Researcher: The target is a 2Fe-2S ferredoxin-type domain-containing protein from Bacteroidota: MRLRSINFAPYMAKITFQFEEKNRESMEVKMFDGESILDVALAHDIHLNHNCGGVCGCSTCHVYIEQGEDFLPEMSDREEEYVDRARDPKYNSRLACQCRLSGGGDLLVIVPDQSGIIGH

The starting design is a 72-residue minibinder: EEYDVPKMSNEESNEFVERVLKKLGLSEEEAHEEKLLLYRLLRKAKRVFKEGDIYYFITDEGIEPFPLDRRQ

Modelled complex:
């Protein structure tokens, strides 16, 4: 079986995480097709709440997509319901667990301030 | 005034929603619900135009009016 996602340059993108948290420097890392923004954040020790473990059952993995929305799936009705419950939603709000890369293109993502989000 | 929504940046889209919200003069709680509605309408729209005191969102499902003279 051929694994088309393994380290072929056309299937890799760069994702830049910027942070609302004051004095936090941005991070630029590689992201492969099929990974979600949440997967990449967790793999790089970027704190992003995810009370439901990434299955689109909560609103805590909320991020803002500043660039690259075209390389992500369209928001489903289920994601739309949960993103409305996020803290400080914006037009470009998405749930990181639902944002799986499906094509080459760079992403710019803002991680909201996590200090008010309850992770029970 | 008329908008080609797919050509709008994220910044332009957020600014549009804020401008509409400010015209409504609502409480913080009421403005939050209207903001969510405007985001949903704008995400689905291909074009938006204003006629009088009503914004019309042209979507694949039809034309959705958003009047500015909403109740408190």
């Amino acid at each position: 079986m051929r694994l088309r996602s393994i380290n072929f340059a056309p299937y890799m993108a760069k994702i830049t995480f910027q942070f609302e948290e004051k004095n936090r420097e941005s991070m630029e890392v590689k992201m492969f097709d099929g990974e979600s923004i949440l997967d990449v954040a967790l793999a790089h020790d970027i704190h992003l709440n995810h009370n439901c473990g990434g299955v689109c059952g909560c609103s805590t993995c909320h991020v803002y997509i500043e660039q690259g929305e075209d390389f992500l799936p369209e928001m489903s009705d289920r994601e739309e319901e949960y993103v409305d419950r996020a803290r400080d939603p914006k037009y470009n709000s998405r749930l990181a667990c639902q944002c799986r890369l499906s094509g080459g293109g760079d992403l710019l993502v803002i991680v909201p301030d996590q200090s008010g989000i309850i992770g029970h | 005034e008329e908008y080609d929504v797919p050509k709008m940046s994220n910044e332009e889209s957020n600014e549009f929603v804020e401008r509409v919200l400010k015209k409504l003069g609502l409480s913080e709680e009421e403005a939050h619900e209207e903001k969510l509605l405007l985001y949903r309408l704008l995400r689905k729209a291909k074009r938006v135009f204003k006629e009088g005191d009503i914004y019309y969102f042209i979507t694949d499902e039809g034309i959705e009016p958003f009047p500015l003279d909403r109740r408190q």

How does it sit?

Modeller: The structures, and every verdict on whether binding rises, falls or holds, are computed rather than measured. Two binder helices meet a target loop running from Pro89 to Asn92. The binder's Ser13, Asn14, Tyr39, Leu42 and Arg43 surround target Tyr91, with Asn14, Tyr39 and Arg43 also hydrogen-bonding to the loop's backbone.

On the first helix, binder Asn10 bonds to the backbone of target Ile65. On the second, His32 and Leu36 rest against target Pro89, while Arg40 forms a salt bridge with Asp84 on a target helix.

Researcher: Taking that as the baseline, what happens with isoleucine in place of both Ser13 and Leu42?

Modeller: The modelled interaction gets weaker. Both isoleucines still touch target Tyr91, but their branching may shift the fit around it. Binder His32 and Lys35 gain polar contacts, while Leu36, Arg40 and Arg43 lose packing against target Pro89, Glu80 and Met75, respectively.

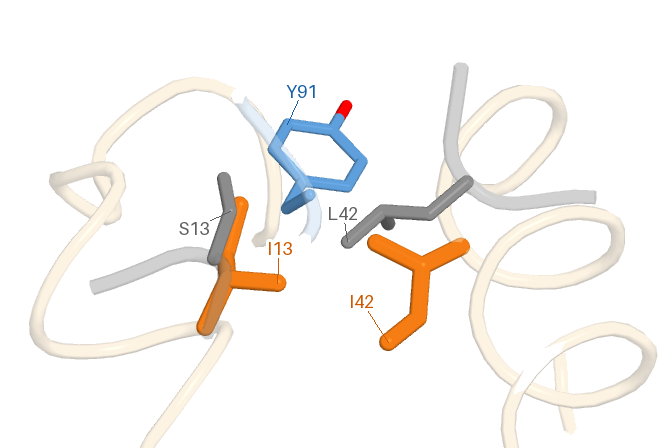
Isoleucine in place of binder Ser13 and Leu42 beside target Tyr91, with old side chains gray, new ones orange and target residues blue. Here and below, any dashes link polar atoms that lie close in one sampled model; a bond that most other predictions lack is treated as absent in the text.

Researcher: On the second helix, what about valine in place of Tyr39 and tryptophan in place of Arg43?

Modeller: That variant underperforms badly in silico and has no reliable placement on the target. Valine probably cannot cover target Pro89 through Tyr91 as the ring does, and tryptophan is unlikely to reproduce arginine's backbone hydrogen bonds. Either change could be responsible.

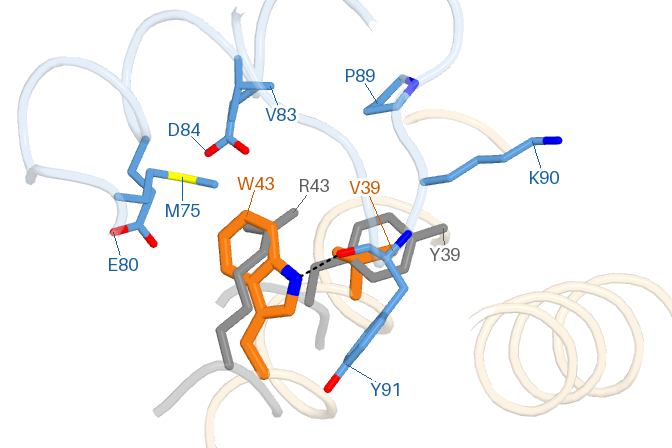
Valine in place of binder Tyr39 and tryptophan in place of Arg43, with target Met75, Glu80 and Pro89 through Tyr91.

Researcher: And serine in place of both Asn14 and Arg43?

Modeller: This is expected to reduce affinity sharply, and the binding position becomes uncertain. The original residues hold the backbone of target Tyr91 from separate helices. Serine can form hydrogen bonds too, but is probably too short to reach the same partners.

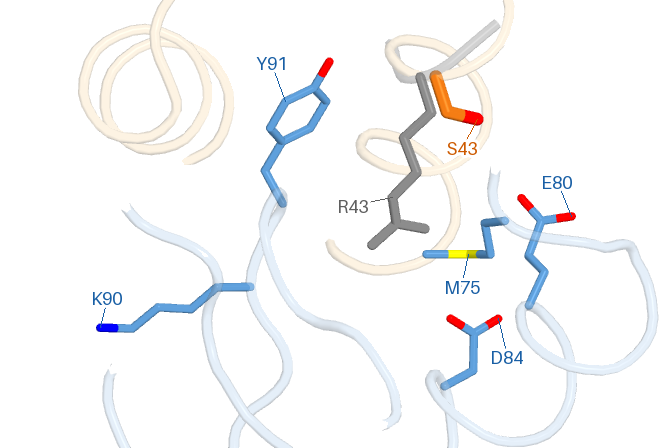
Serine in place of binder Arg43, overlaid on the baseline pose, with target Met75, Glu80, Lys90 and Tyr91.

Researcher: What about glutamine in place of Asn14, with histidine in place of Leu36?

Modeller: Predicted binding is far weaker, with no dependable complex to inspect. Glutamine's extra carbon may misalign the amide that bonds to target Tyr91 and Asn92. Histidine puts a polar ring where leucine lies against target Asp84 and Pro89. The two effects cannot be separated.

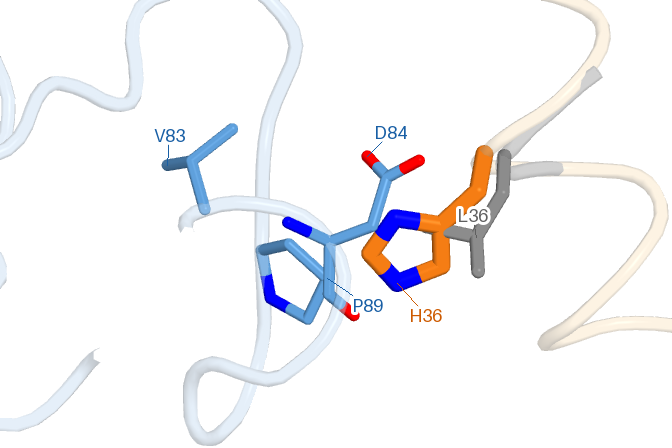
Histidine in place of binder Leu36, superimposed on the baseline pose, with target Val83, Asp84 and Pro89.

Researcher: Suppose there is leucine in place of Tyr39 and methionine in place of Arg43.

Modeller: The modelled interaction gets much weaker, and no clear docking emerges. Both replacements offer hydrophobic surface, but neither side chain can donate a hydrogen bond to the target loop, and the aromatic ring is gone. Greasy contact alone seems insufficient here.

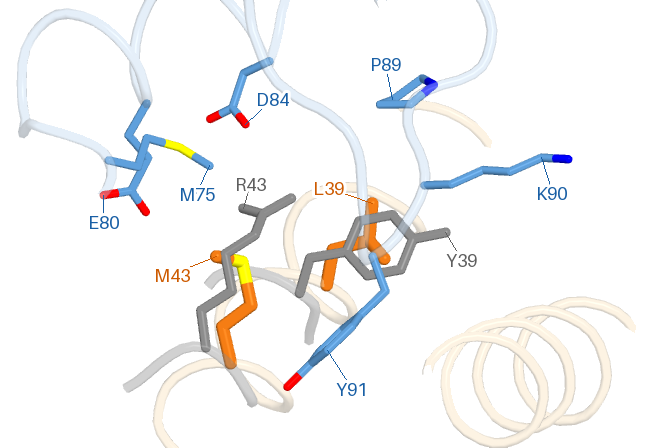
Leucine in place of binder Tyr39 and methionine in place of Arg43, with target Met75 and Pro89 through Tyr91.

Researcher: How about phenylalanine in place of Tyr39 and alanine in place of Leu68?

Modeller: This variant outperforms the start in silico and becomes the baseline. Phenylalanine gives up the hydrogen bond to target Pro89 but keeps a ring against Lys90 and Tyr91, suggesting that the hydroxyl is dispensable. Binder position 68 lies in a loop with no lasting target contact, though it could contribute indirectly.

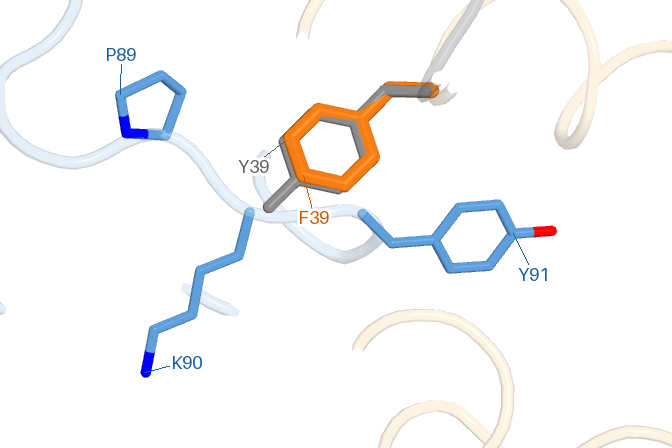
Phenylalanine in place of binder Tyr39, with target Pro89, Lys90 and Tyr91.

Researcher: On the first helix, what do proline in place of Asn10 and lysine in place of Glu11 do?

Modeller: They are expected to enhance affinity, and both are carried forward. Proline trades the backbone bond to target Ile65 for packing against Glu66, while staying against Asn92. Binder Phe39 also picks up target Pro89. Proline often suits the beginning of a helix, so it may steady this one. Binder position 11 has no consistent contact before or after, and the effect of its charge reversal is unknown.

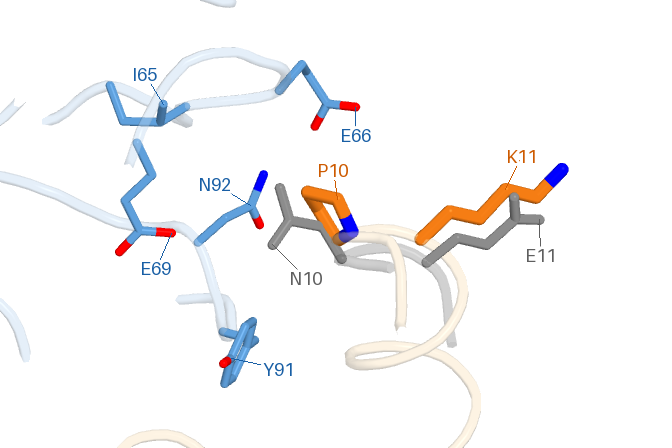
Proline in place of binder Asn10 and lysine in place of Glu11, with target Ile65, Glu66, Glu69 and Asn92.

Researcher: What of arginine in place of Lys35 and valine in place of Glu64?

Modeller: Predicted affinity is about the same, so the baseline stands. Either positive side chain at position 35, on the second helix, only grazes target Pro89. Binder position 64 sits on a strand without engaging the target.

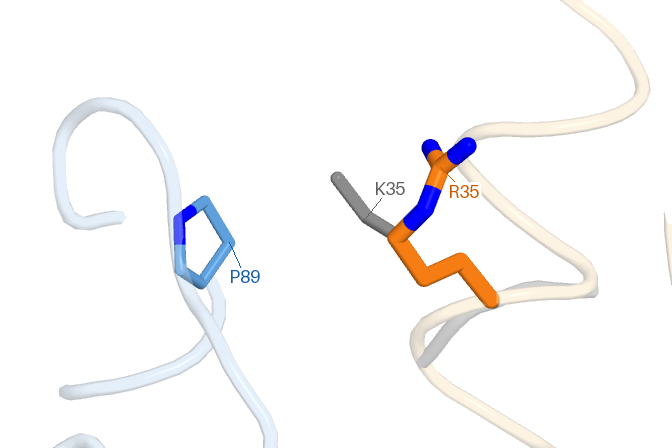
Arginine in place of binder Lys35, with target Pro89.

Researcher: And proline in place of both Ser13 and Glu28, plus tyrosine in place of Phe39?

Modeller: The modelled interaction weakens greatly. Binder Pro13 still touches target Tyr91, but the ring at 39 leaves target Pro89. Binder Pro10 loses target Glu66 and Asn92, and binder Asn14 loses its bond to Asn92. Proline lacks the backbone hydrogen a helix needs beyond its first turn, so Pro13 may distort the first helix. Pro28, on the second, has no stable target contact but could also affect the fold.

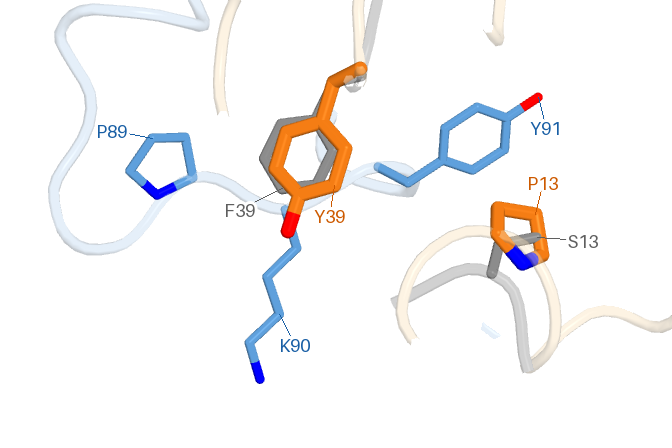
Proline in place of binder Ser13 and tyrosine in place of Phe39, with target Pro89, Lys90 and Tyr91.

Researcher: What happens with alanine in place of Ser13 and isoleucine in place of Leu21?

Modeller: The variant roughly ties the baseline in silico and is not kept. Alanine meets target Tyr91 as serine does, so that contact seems to need no hydroxyl. Position 21, further along the binder's first helix, stays out of the interface.

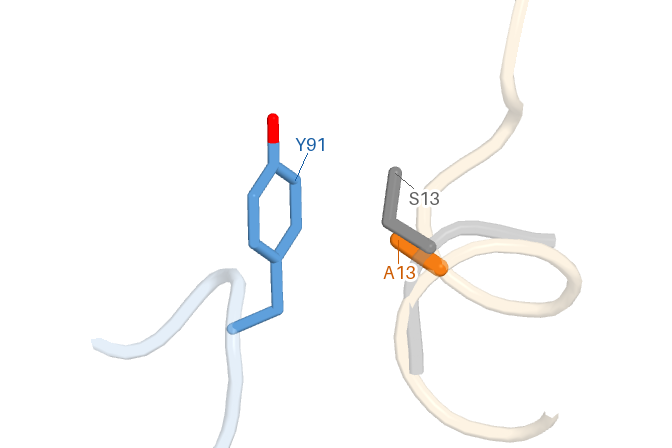
Alanine in place of binder Ser13, with target Tyr91.

Researcher: How does valine in place of His32 fare with leucine in place of Arg43?

Modeller: Expected affinity falls steeply, and the binder cannot be placed with confidence. In the baseline, Arg43 lies against target Met75 and Tyr91, bonds to the backbone of Lys90 and Tyr91, and forms a salt bridge with Glu80. Leucine could supply only the packing. That is a plausible cause, although valine may also disturb histidine's former contact with target Pro89.

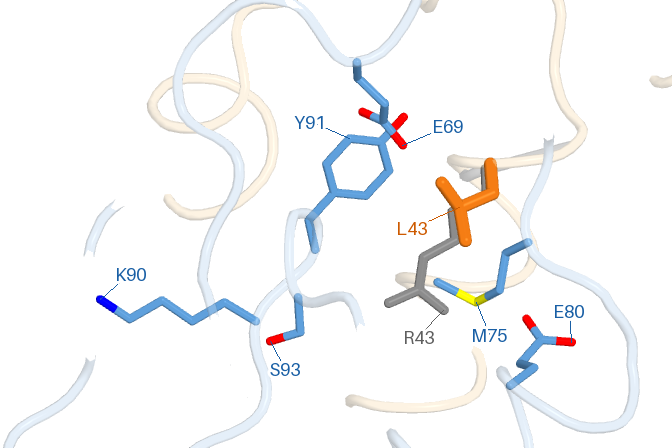
Leucine in place of binder Arg43, overlaid on the baseline pose, with target Met75, Glu80, Lys90 and Tyr91.

Researcher: What about arginine in place of Lys35, this time with aspartate in place of Pro67?

Modeller: Modelled binding is essentially unchanged, and neither change is retained. Arginine lacks even lysine's faint contact with target Pro89, and binder loop position 67 has no regular target partner either way.

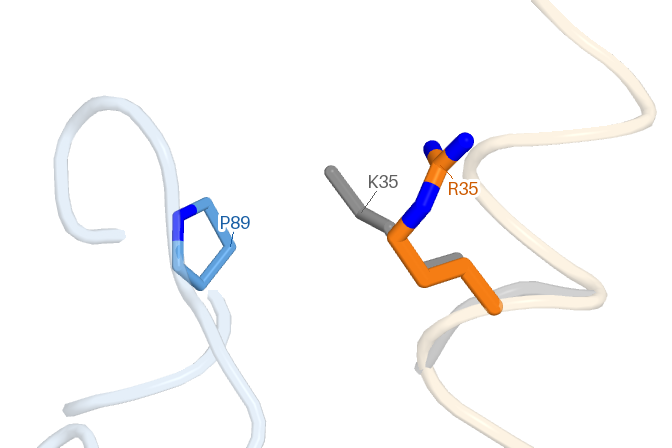
Arginine in place of binder Lys35, shown with target Pro89.

Researcher: And asparagine in place of Glu2, alanine in place of Ser13 and arginine in place of Lys35 together?

Modeller: The modelled interaction gets stronger, making this the new baseline. The contacts do not explain why. Ala13 keeps serine's packing against target Tyr91, neither Arg35 nor position 2 on the binder's first strand holds a contact, and binder His32 slips from target Pro89. Only Asn2 is absent from the earlier neutral variants, but those carry other changes, so it cannot take sole credit.

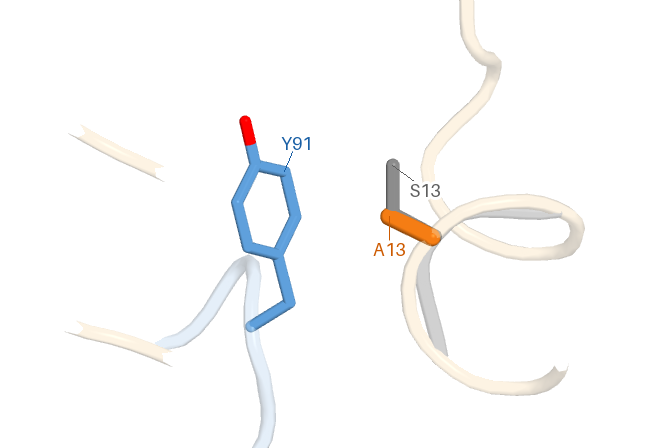
Alanine in place of binder Ser13, beside target Tyr91.

Researcher: What follows from lysine in place of Pro10, glutamate in place of Phe39 and valine in place of Leu42?

Modeller: A large drop in predicted affinity, with no trustworthy binding geometry. Glutamate puts a charge where a ring covers target Pro89 through Tyr91, and valine shortens another neighbour of Tyr91. Flexible lysine replaces the compact contact with target Glu66 and Asn92. Any of these could hurt.

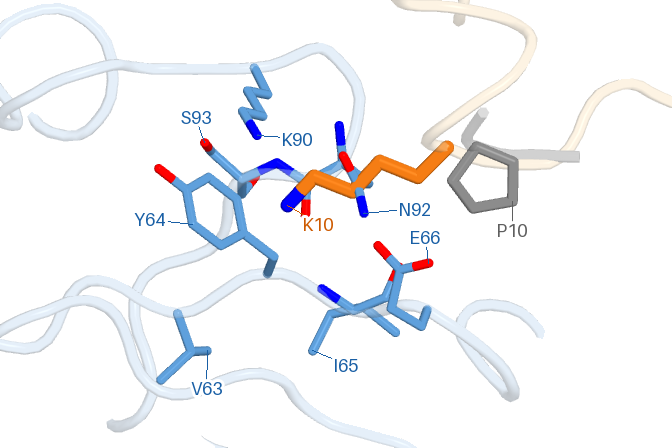
Lysine in place of binder Pro10, superimposed on the baseline pose, with target Ile65, Glu66 and Asn92.

Researcher: What if there is asparagine in place of both Pro10 and Arg40?

Modeller: It underperforms by a wide margin in silico. Asn10 regains the backbone bond to target Ile65 but gives up Glu66. Binder Asn40 touches and hydrogen-bonds to target Glu80, yet the salt bridge to Asp84 disappears, as does the one from binder Arg43 to Glu80. Neutral hydrogen bonds may be a poor substitute for charge pairing on this acidic helix, though losing the proline may matter too.

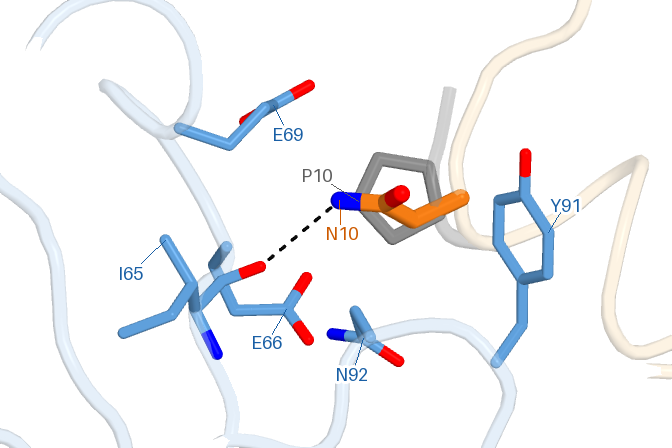
Asparagine in place of binder Pro10, with target Ile65, Glu66 and Asn92.

Researcher: How about phenylalanine in place of both Leu36 and Leu42?

Modeller: The pair is expected to reduce affinity greatly, and the complex is poorly defined. Leu36 fits against target Asp84 and Pro89, and Leu42 against target Tyr91. A larger, rigid ring probably crowds one or both sites.

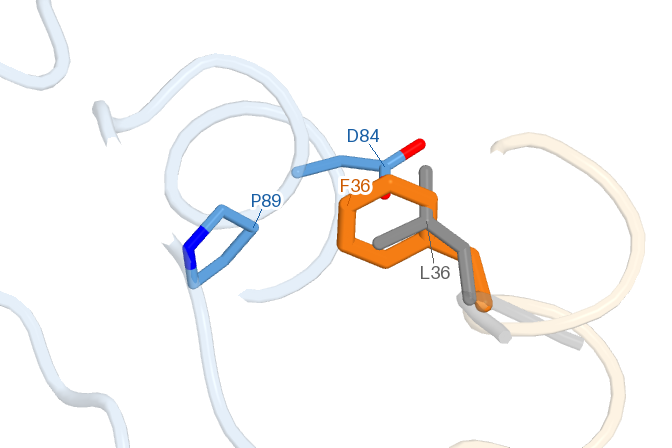
Phenylalanine in place of binder Leu36, with target Asp84 and Pro89.

Researcher: And leucine in place of both Pro10 and His32, with arginine in place of Leu36?

Modeller: Computed binding is much weaker, with no convincing arrangement of the two chains. Arginine brings length and charge to leucine's spot against target Pro89, and nearby target Asp84 does not rescue the variant. Losing proline may loosen the contact with target Glu66 and Asn92. Binder His32 only brushes the target in this baseline, making it a less likely cause.

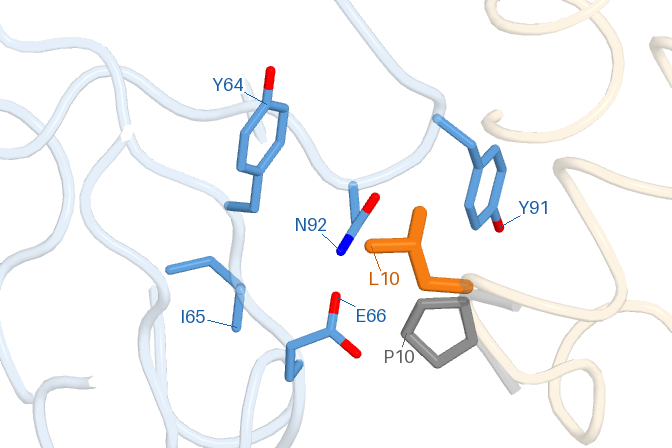
Leucine in place of binder Pro10, overlaid on the baseline pose, with target Ile65, Glu66, Tyr91 and Asn92.

Researcher: Which design comes out best overall?

Modeller: The one carrying Asn2, Pro10, Lys11, Ala13, Arg35, Phe39 and Ala68. It far outperforms the start in silico, and its interface is confidently predicted. Its sequence is: ENYDVPKMSPKEANEFVERVLKKLGLSEEEAHEERLLLFRLLRKAKRVFKEGDIYYFITDEGIEPFPADRRQ

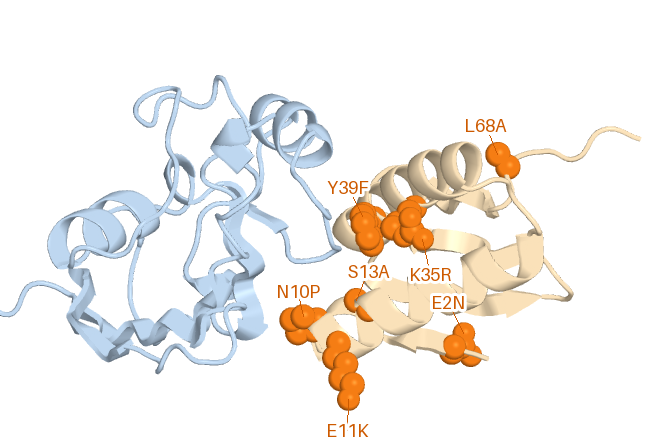
The final complex, with the target pale blue, the binder pale orange and side chains that differ from the start as orange spheres.

Researcher: So what does this target want from a binder?

Modeller: The predictions favor enclosing target Tyr91 while hydrogen-bonding to its loop's backbone. On the binder, that means a small residue at 13, asparagine at 14, phenylalanine at 39, leucine at 42 and arginine at 43. Around that core, they favor Pro10 against target Glu66 and Asn92, Leu36 against target Asp84 and Pro89, and Arg40 and Arg43 paired with the target's acidic Asp84 and Glu80.

Every variant lacking Arg43 fares far worse in silico. The predictions also discourage resizing Asn14, removing the ring at 39 or the charge at 40, putting proline at 13, adding bulk or polarity at 36, and reshaping Leu42. Because the changes come in combinations, each of these preferences remains an inference.